Designing an antibody against Csx3, round by round

The target is the CRISPR-associated protein Csx3 from Sulfurimonadaceae: MIIFTSTKSILNSILITFEIEGGITDPEEVFSTPLPDVPQNMGVILSGRGPIWLYARLVHHFHPARWVAIHDPRIGYIVVQSHVKERHEGEILEGVI

The starting antibody Fv, numbered sequentially along each chain, is: VH: QVQLVQSGAEVKKPGSSVKVSCKASGGSIRNFIISWVRQAPGQGLEWMGWINPKYSNTNYAQKFQGRVIITADESSNTAYMELNSLKSEDTAVYYCAKVREDYDDYFNGGFVFSLDIWGQGTMVTVSS VL: DIVLTQTPLSLPVSLGDQASISCRSSQSLLSSSSRNYIHWYLQKPGQSPKLLIYKTSNLESGVPDRFSGSGSGTDFTLKISRVEAEDLGVYFCSQGGYDLPFTFGAGTKLELK

In silico complex, binder last:
């Protein structure tokens, strides 16, 4: 089971944290799991331990958000997709909470 | 091989601040994450936070958030840990340590961090 | 935060004994690939900690093969096949990964009877 939590975060964004119960999942579980609603006028920050194809699924789902970033504990939050000029793909966001 | 050498012992009064240095040799601090860990007398180890100088990324343990400042100066190849508003319970040996970054499976976001090289420690005593 | 519980806290031995130290995590460290990792450090009297075993079972360079590590999930073990005088000190287990902070066990003091 995949558990999502959503909280307001920096730069007018929603931080979406996920946790995989038992640490293991498969494509059938992921693609049958309801995902959080896409915020149309905000950024989305994705954080959690999971397989690379789960991250691909999440980024694809949230693509209509103003921008999407991924958490890397070594680097910060990396913008991987943006529809707005003030956020560039590859940009590293600061001010993490 | 990388080595970390820390500044000398300090005696401080409650309410003051301390800034401990950690000088690297055998490699540039730009290329690795430096953690700070403390050990109160007769006690275990407590992680305080880290800096990744390449990205100016810091993370602090919640207990020290607002009191600790970790910085790096690439020109002197030195990391610093500043602890403010000192209390007697802050009496400890303070260590800097290099983070080793490992992956078991990058496809699962499997970051694994250990502390492979340690400084010699800096005793900070807080007493009136 | 992940709590690591070491047992025993004190382990009296004679030289040449086999020693075994346990570390239990408050959360399952299971995953398909990477969540099963504990590190072990040895702190000799008056010295800084030194990395001994990383990623549960990998010996750090220069560590004798009388040391071994094992475990998965919540239960991890460090073993010394024949204790030597240079092995005396405090052993700490630790974890560090995607979710900070790093955490440490309280330590196990390996000492002569």
């Amino acid at each position: 089971m995949i558990i999502f939590t959503s909280t307001k975060s920096i730069l007018n964004s929603i931080l979406i944290t996920f946790e995989i119960e038992g640490g293991i999942t498969d494509p059938e579980e992921v693609f049958s799991t309801p995902l959080p609603d896409v915020p149309q006028n905000m950024g989305v920050i994705l954080s959690g331990r999971g397989p690379i194809w789960l991250y691909a699924r999440l980024v694809h789902h949230f693509h209509p958000a103003r921008w999407v970033a991924i958490h890397d504990p070594r680097i910060g939050y990396i913008v991987v997709q943006s529809h707005v000029k003030e956020r560039h793909e590859g940009e590293i966001l600061e001010g993490v909470i | 091989q990388v080595q970390l050498v820390q500044s000398g012992a300090e005696v401080k009064k409650p309410g003051s601040s301390v800034k401990v240095s950690c000088k690297a040799s055998g490699g540039s601090i730009r290329n690795f994450i430096i953690s700070w860990v403390r050990q109160a007398p007769g006690q275990g180890l407590e992680w305080m936070g880290w800096i990744n100088p390449k990205y100016s990324n810091t993370n602090y343990a919640q207990k020290f958030q607002g009191r600790v400042i970790i910085t790096a100066d690439e020109s002197s190849n030195t990391a610093y840990m500043e602890l403010n508003s000192l209390k007697s319970e802050d009496t400890a040996v303070y260590y800097c340590a290099k983070v080793r970054e490992d992956y078991d499976d990058y496809f699962n976001g499997g970051f694994v961090f250990s502390l492979d090289i340690w400084g010699q420690g800096t005793m900070v005593t807080v007493s009136s | 935060d992940i709590v690591l519980t070491q047992t025993p806290l004190s382990l009296p031995v004679s030289l040449g004994d086999q020693a075994s130290i346990s570390c239990r995590s408050s959360q399952s460290l299971l995953s398909s690939s990477s969540r099963n990792y504990i590190h072990w450090y040895l702190q000799k009297p008056g010295q800084s900690p030194k990395l001994l075993i990383y990623k549960t079972s990998n010996l750090e360079s220069g560590v004798p093969d009388r040391f071994s590590g094992s475990g998965s999930g919540t239960d991890f073990t460090l073993k010394i096949s024949r204790v030597e005088a240079e092995d005396l000190g405090v052993y700490f287990c630790s974890q560090g990964g995607y979710d900070l902070p790093f955490t440490f066990g309280a330590g196990t003091k390996l000492e002569l009877k």

All structures and binding effects here are computational predictions, with no experimental measurements behind them.

Problem: Round 1 makes heavy N57T, T58R and N59L in CDR-H2. Asn57 rests against the target's Arg74 and Ile75, Thr58 has no stable contact, and Asn59 grazes target Pro73. What happens?

Solution: The variant is predicted to bind more tightly and becomes the incumbent. Thr57 hydrogen-bonds to the backbone of target Ile75, Arg58 forms a salt bridge with target Glu94, and Leu59 packs against target Val96 and Ile97. Matching charge to charge and hydrocarbon to hydrocarbon probably helps, though the credit cannot be divided.

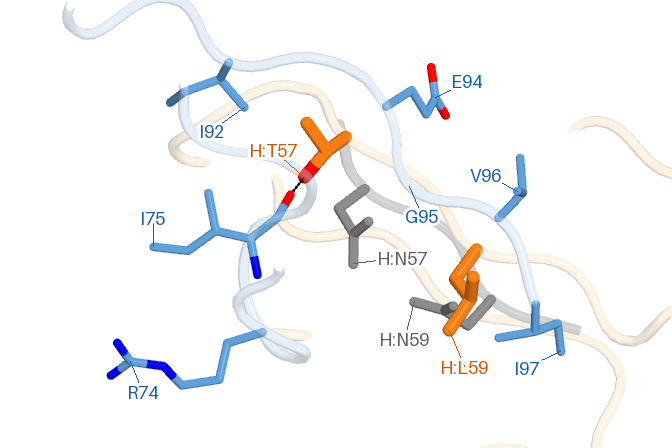
Heavy N57T and N59L near target Ile75, Val96 and Ile97, with old side chains gray, new ones orange and target residues blue. Each close-up shows one of several predicted models, with close polar atoms joined by dashes; the text follows the consensus of the predictions, so the two can differ.

Problem: Round 2 pairs heavy R58T with F111Y. Arg58 holds the salt bridge to target Glu94, while Phe111 in CDR-H3 lies against target Pro73 and Arg74. How does the pair fare?

Solution: Predicted affinity is lower, and the incumbent stays. No reliable pose emerges. Losing the salt bridge is a plausible cost, but either mutation could be responsible.

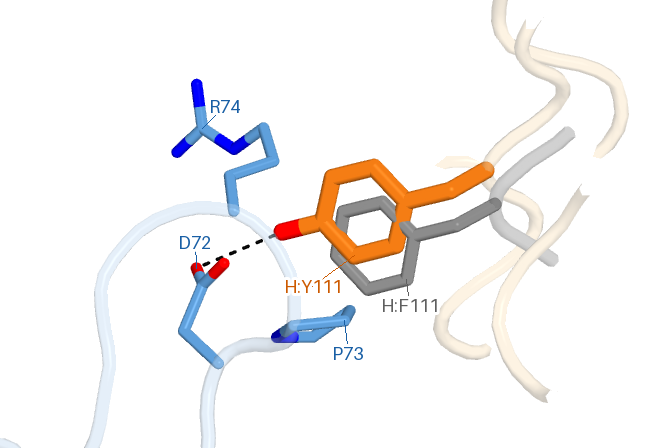
Heavy F111Y beside target Asp72, Pro73 and Arg74.

Problem: Heavy Ile33 in CDR-H1 packs against target Arg74. What does trimming it by one carbon, I33V, do in round 3?

Solution: Computed binding goes down sharply, so Ile33 stays. The pose is uncertain, but valine may be too short to support the arginine's side chain.

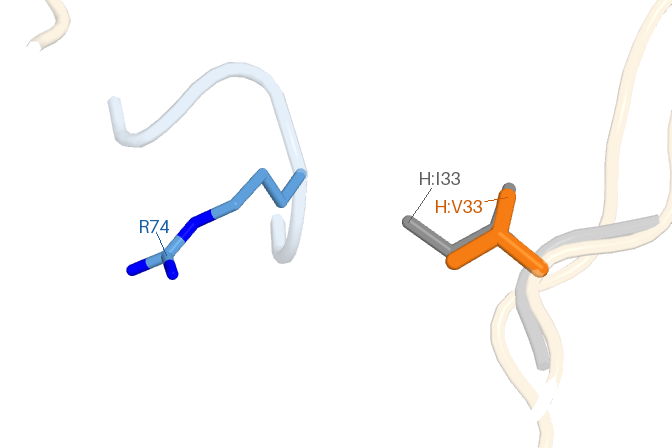
Heavy I33V near target Arg74, with the variant overlaid on the earlier design's pose.

Problem: Round 4 combines heavy G109W and F113M with light R35Q. Gly109 brushes target Arg49 and Gly50, Phe113 sits against target Pro73 and Arg74, and light Arg35 has no stable partner. Which way does predicted affinity move?

Solution: It falls, and the mutations are dropped. With no dependable pose, crowding by tryptophan and loss of the phenylalanine ring are only possible explanations.

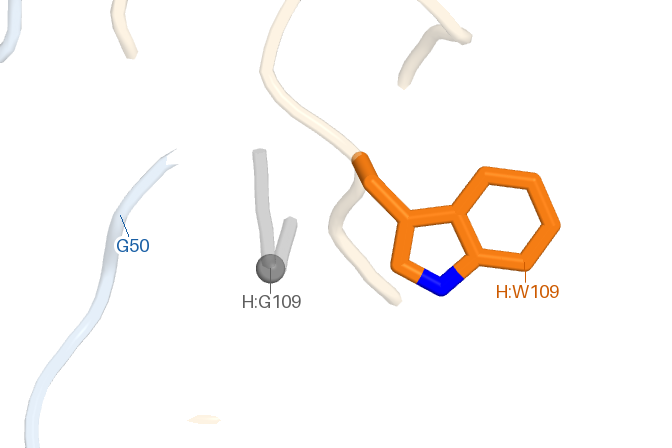
Heavy G109W near target Gly50, with the variant overlaid on the earlier design's pose.

Problem: Round 5 tries heavy R58K and Y103E with light R35E. Arg58 pairs with target Glu94, Tyr103 hydrogen-bonds to target Arg74, and light Arg35 makes no lasting contact. What is the effect?

Solution: The set is predicted to be deleterious and is discarded. Lysine keeps the positive charge and the glutamates might seem suited to a site with arginines, yet the model cannot place the complex reliably, leaving the cause open.

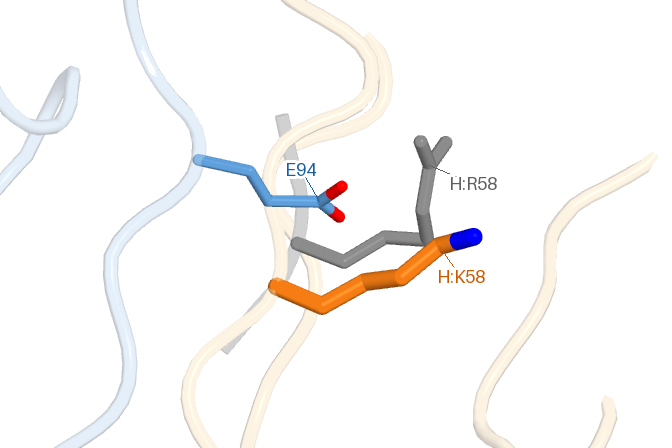
Heavy R58K beside target Glu94.

Problem: Round 6 adds one hydroxyl and removes another, with heavy F111Y and light Y98F. Phe111 touches target Pro73 and Arg74. Light Tyr98 in CDR-L3 packs against target Gly48, Arg49 and Pro73, and hydrogen-bonds to target Tyr55 and the backbones of target Gly48 and His71. How does the exchange go?

Solution: Predicted affinity is higher, and both mutations join the incumbent. Tyr111 adds a hydrogen bond to target Asp72. Phe98 gives up the hydrogen bonds but keeps the packing and also touches target Ser47, suggesting that the ring matters more than its hydroxyl. In hindsight, R58T looks the likelier liability in round 2.

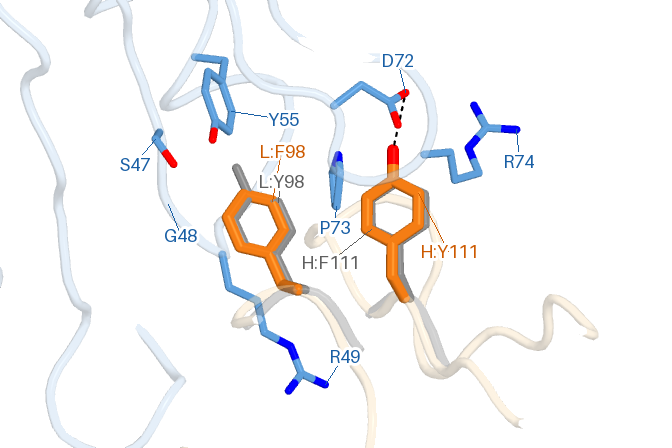
Light Y98F and heavy F111Y around target Gly48, Arg49, Asp72, Pro73 and Arg74.

Problem: Round 7 makes heavy D104G, N108T and Y111W. Asp104 has no stable contact, Asn108 shares a backbone hydrogen bond with target Gly50 and leans on target Pro51, and Tyr111 bonds to target Asp72. What follows?

Solution: The variant is predicted to bind much more weakly and is set aside. Trp111 still covers target Pro73 and Arg74 but loses Asp72, while Thr108 keeps the backbone bond and loses Pro51. Heavy Phe107 also loses a backbone bond to target Ile52. These losses may add up, and glycine could loosen the loop.

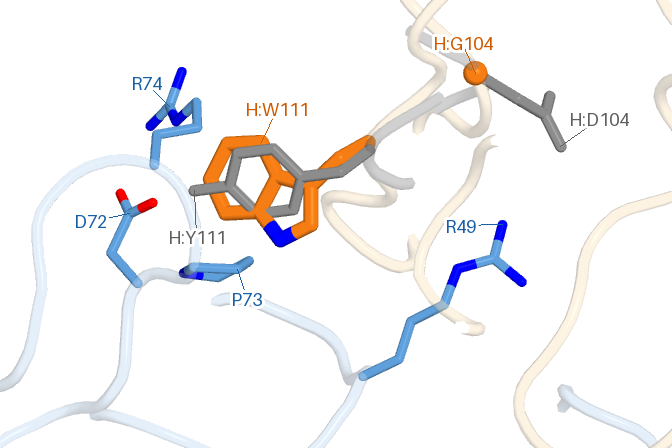
Heavy Y111W and D104G with target Arg49, Asp72, Pro73 and Arg74.

Problem: Round 8 turns to CDR-L1 with light L30E and S33L. Leu30 skims target Glu19, and Ser33 lightly touches target Gly22, Gly23 and Arg49. Do the mutations help or hurt?

Solution: Computed binding goes down, so the incumbent holds. Leu33 packs against target Ile20 and Gly23, and light Ser34 gains a hydrogen bond to target Arg49, so the new contacts do not explain the decline. Glu30 finds no partner and may be repelled by target Glu19.

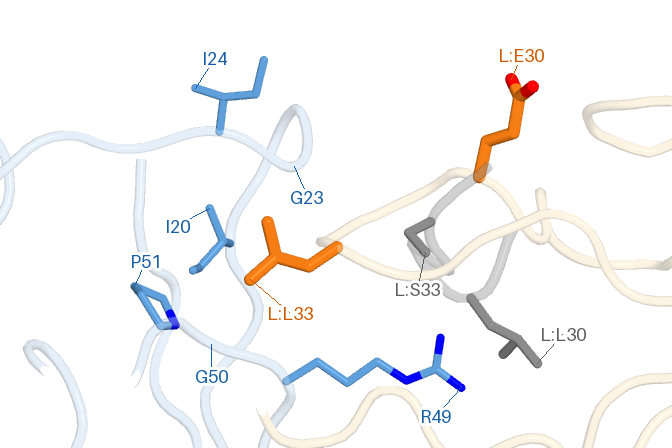
Light S33L and L30E near target Ile20, Gly23 and Arg49, with the old binder overlaid on the new pose.

Problem: Round 9 brings heavy N108R and light L30T and L100Y. Asn108 contacts target Gly50 and Pro51, Leu30 grazes target Glu19, and Leu100 just reaches target Pro73 and Ile97. What is the result?

Solution: Predicted affinity is far lower, and none is kept. No trustworthy pose is found. Arginine and tyrosine may be too bulky here, but neither is tested alone.

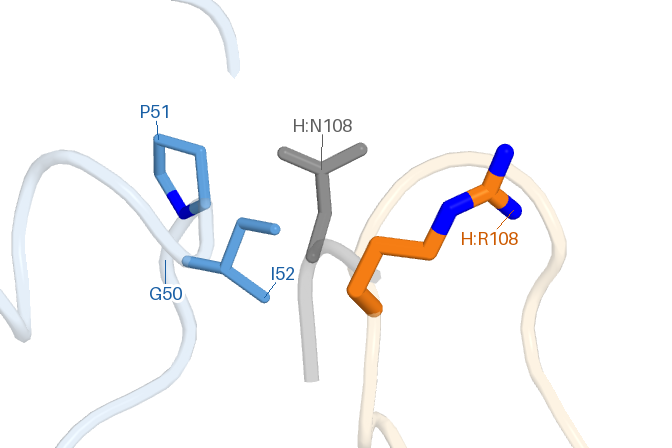
Heavy N108R beside target Gly50, Pro51 and Ile52.

Problem: Round 10 puts polar side chains in place of rings with heavy Y111Q and light F98S. Tyr111 spans target Asp72 to Arg74, and Phe98 covers target Ser47 to Arg49 and Pro73. How does the design respond?

Solution: The pair is predicted to be strongly deleterious, leaving the incumbent in place. The pose is unresolved, but removing both rings probably strips much of the packing around target Pro73.

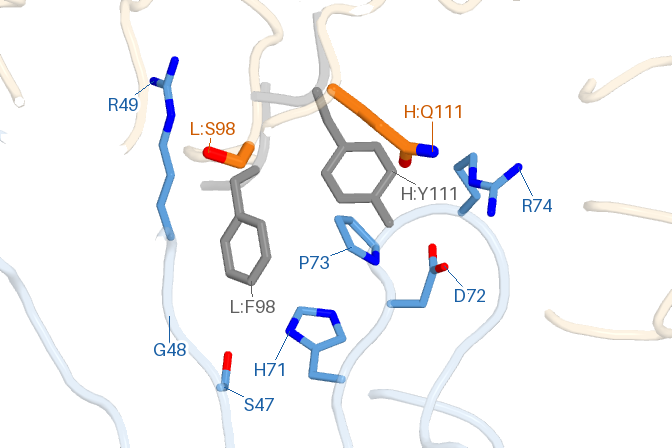
Light F98S and heavy Y111Q around target Ser47 to Arg49 and His71 to Arg74, with the variant overlaid on the earlier design's pose.

Problem: Round 11 combines heavy G109N with light N58E and E60Y. Gly109 only brushes target Arg49 and Gly50, and the light residues, both in CDR-L2, have no stable contact. What do these mutations do?

Solution: This variant is predicted to bind more tightly, and all three are carried forward. Asn109 hydrogen-bonds to the backbones of target Gly48 and Gly50. Heavy Phe107 gains packing against target Ile20, Arg49 and Gly50, although it and heavy Asn108 lose their backbone bonds to the target. The light mutations make no steady contact, so a small amide meeting exposed glycine backbone is the likeliest explanation, though it is not isolated.

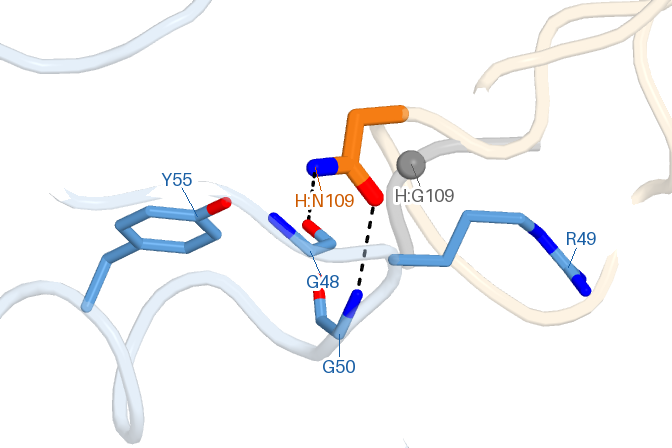
Heavy G109N with target Gly48, Arg49, Gly50 and Tyr55.

Problem: Round 12 restores two starting residues with heavy R58T and L59N. Arg58 forms its salt bridge with target Glu94, and Leu59 lies along target Gly95, Val96 and Ile97. How do they compare in this background?

Solution: The reverted design is predicted to bind more weakly, so Arg58 and Leu59 remain. Thr58 hydrogen-bonds to target Glu94 but cannot pair charges with it, and Asn59 reaches only target Ile97. That supports the reading of round 1, without separating the two positions.

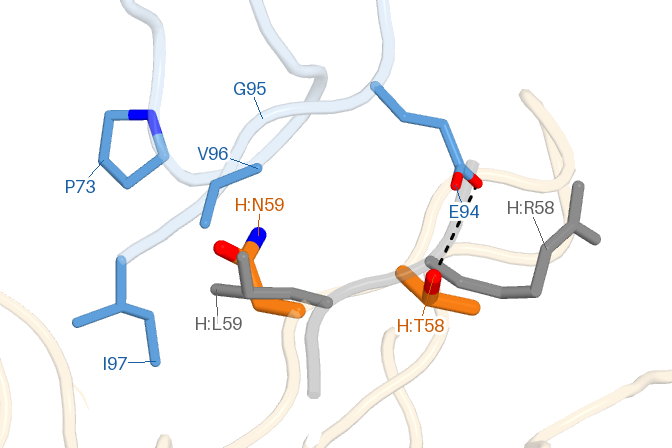
Heavy L59N and R58T along target Glu94 to Ile97.

Problem: Round 13 introduces heavy Y55K and G110R. Tyr55 rests on target Ile75 and Ile92, while Gly110 lies just within reach of target Arg49. What do the positive charges do?

Solution: Computed binding drops steeply, and the incumbent is unchanged. There is no reliable pose to inspect. Lysine is probably a poor substitute for a ring against two isoleucines, and Arg110 may crowd or repel target Arg49.

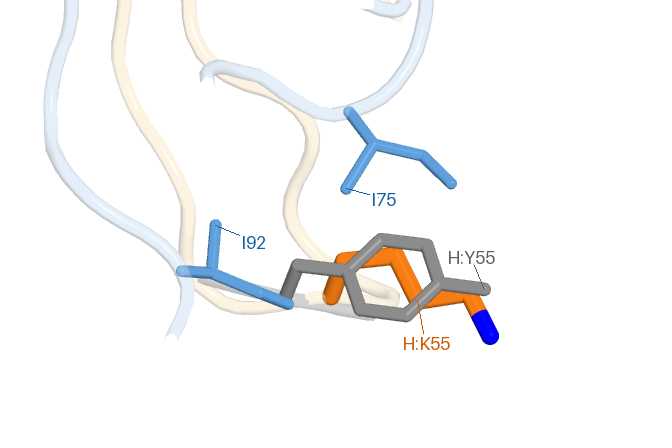
Heavy Y55K beside target Ile75 and Ile92.

Problem: Round 14 makes heavy Y55V and N109E with light F98E. Tyr55 covers target Ile75 and Ile92, Asn109 bonds to the backbones of target Gly48 and Gly50, and Phe98 packs between target Ser47 to Arg49 and Pro73. Where does this lead?

Solution: Predicted affinity is much lower, and the set is rejected. The pose is again uncertain. Two rings disappear, and glutamate, unlike asparagine, cannot donate side-chain hydrogen bonds to backbone carbonyls. Any of these could contribute.

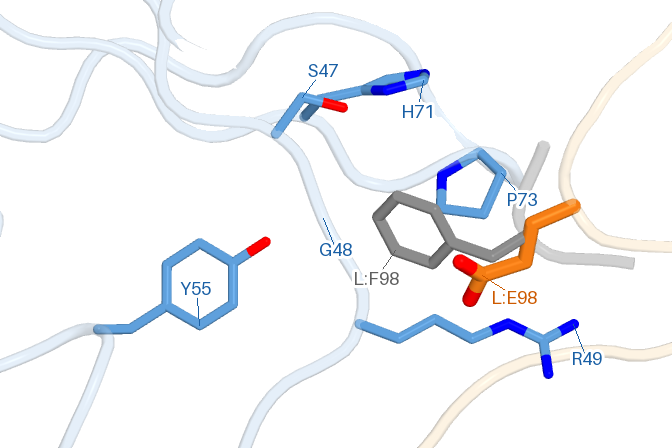
Light F98E among target Gly48, Arg49, Tyr55, His71 and Pro73.

Problem: Round 15 makes heavy Y103R alone. Tyr103 hydrogen-bonded to target Arg74 earlier but has no stable contact in the incumbent. What does arginine do here?

Solution: The mutation is predicted to be beneficial and is kept. Arg103 sits near the like-charged target Arg74, light Arg35 moves against target Arg49, and light Tyr37 loses a hydrogen bond to that same arginine. These contacts do not explain the gain.

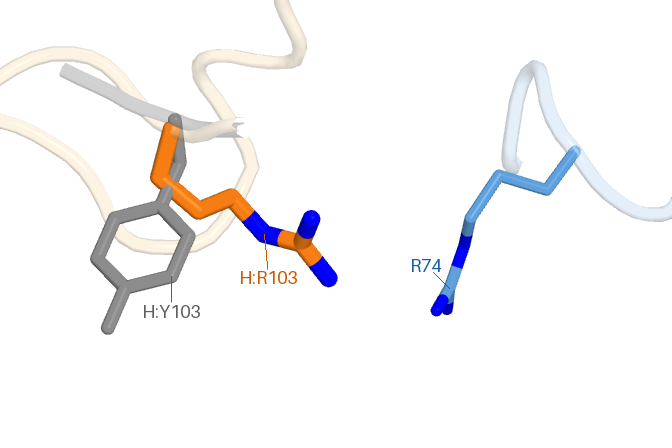
Heavy Y103R beside target Arg74.

The round 15 design is the best overall, carrying heavy N57T, T58R, N59L, Y103R, G109N and F111Y and light N58E, E60Y and Y98F. It is predicted to bind far more tightly than the start, with moderate confidence in the modelled interface. Its sequence is: VH: QVQLVQSGAEVKKPGSSVKVSCKASGGSIRNFIISWVRQAPGQGLEWMGWINPKYSTRLYAQKFQGRVIITADESSNTAYMELNSLKSEDTAVYYCAKVREDRDDYFNNGYVFSLDIWGQGTMVTVSS VL: DIVLTQTPLSLPVSLGDQASISCRSSQSLLSSSSRNYIHWYLQKPGQSPKLLIYKTSELYSGVPDRFSGSGSGTDFTLKISRVEAEDLGVYFCSQGGFDLPFTFGAGTKLELK

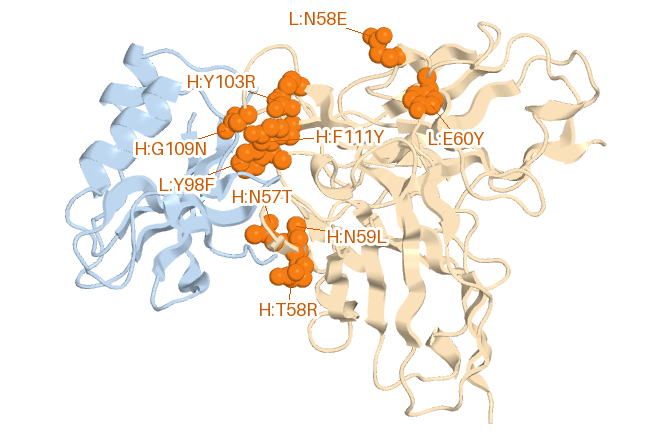
The whole final complex, with the target pale blue, the binder pale orange and side chains that differ from the start as orange spheres.

The predictions favor a binder that surrounds target Pro73 and Arg74. Rings at heavy 111, heavy 113 and light 98 supply packing, with the heavy Tyr111 hydroxyl reaching target Asp72. Heavy Ile33 supports target Arg74, and heavy Glu101 pairs with its charge. Along the target's Gly48 to Pro51 loop, the favored design has a small hydrogen-bond donor at heavy 109, a ring at heavy 107 and an acid at heavy 104 for target Arg49.

In CDR-H2, the predictions favor tyrosine at heavy 55 over target Ile75 and Ile92, threonine at 57 for the Ile75 backbone, arginine at 58 for target Glu94, and leucine at 59 for target Val96 and Ile97. Arginine at heavy 103 is preferred to tyrosine for reasons that remain unclear.

The clearest thing to avoid is shortening heavy Ile33 to valine. On evidence from combined mutations, the predictions also disfavor losing the rings at heavy 55, heavy 111 or light 98, replacing heavy Arg58, and putting bulky or charged side chains at heavy 108 to 110.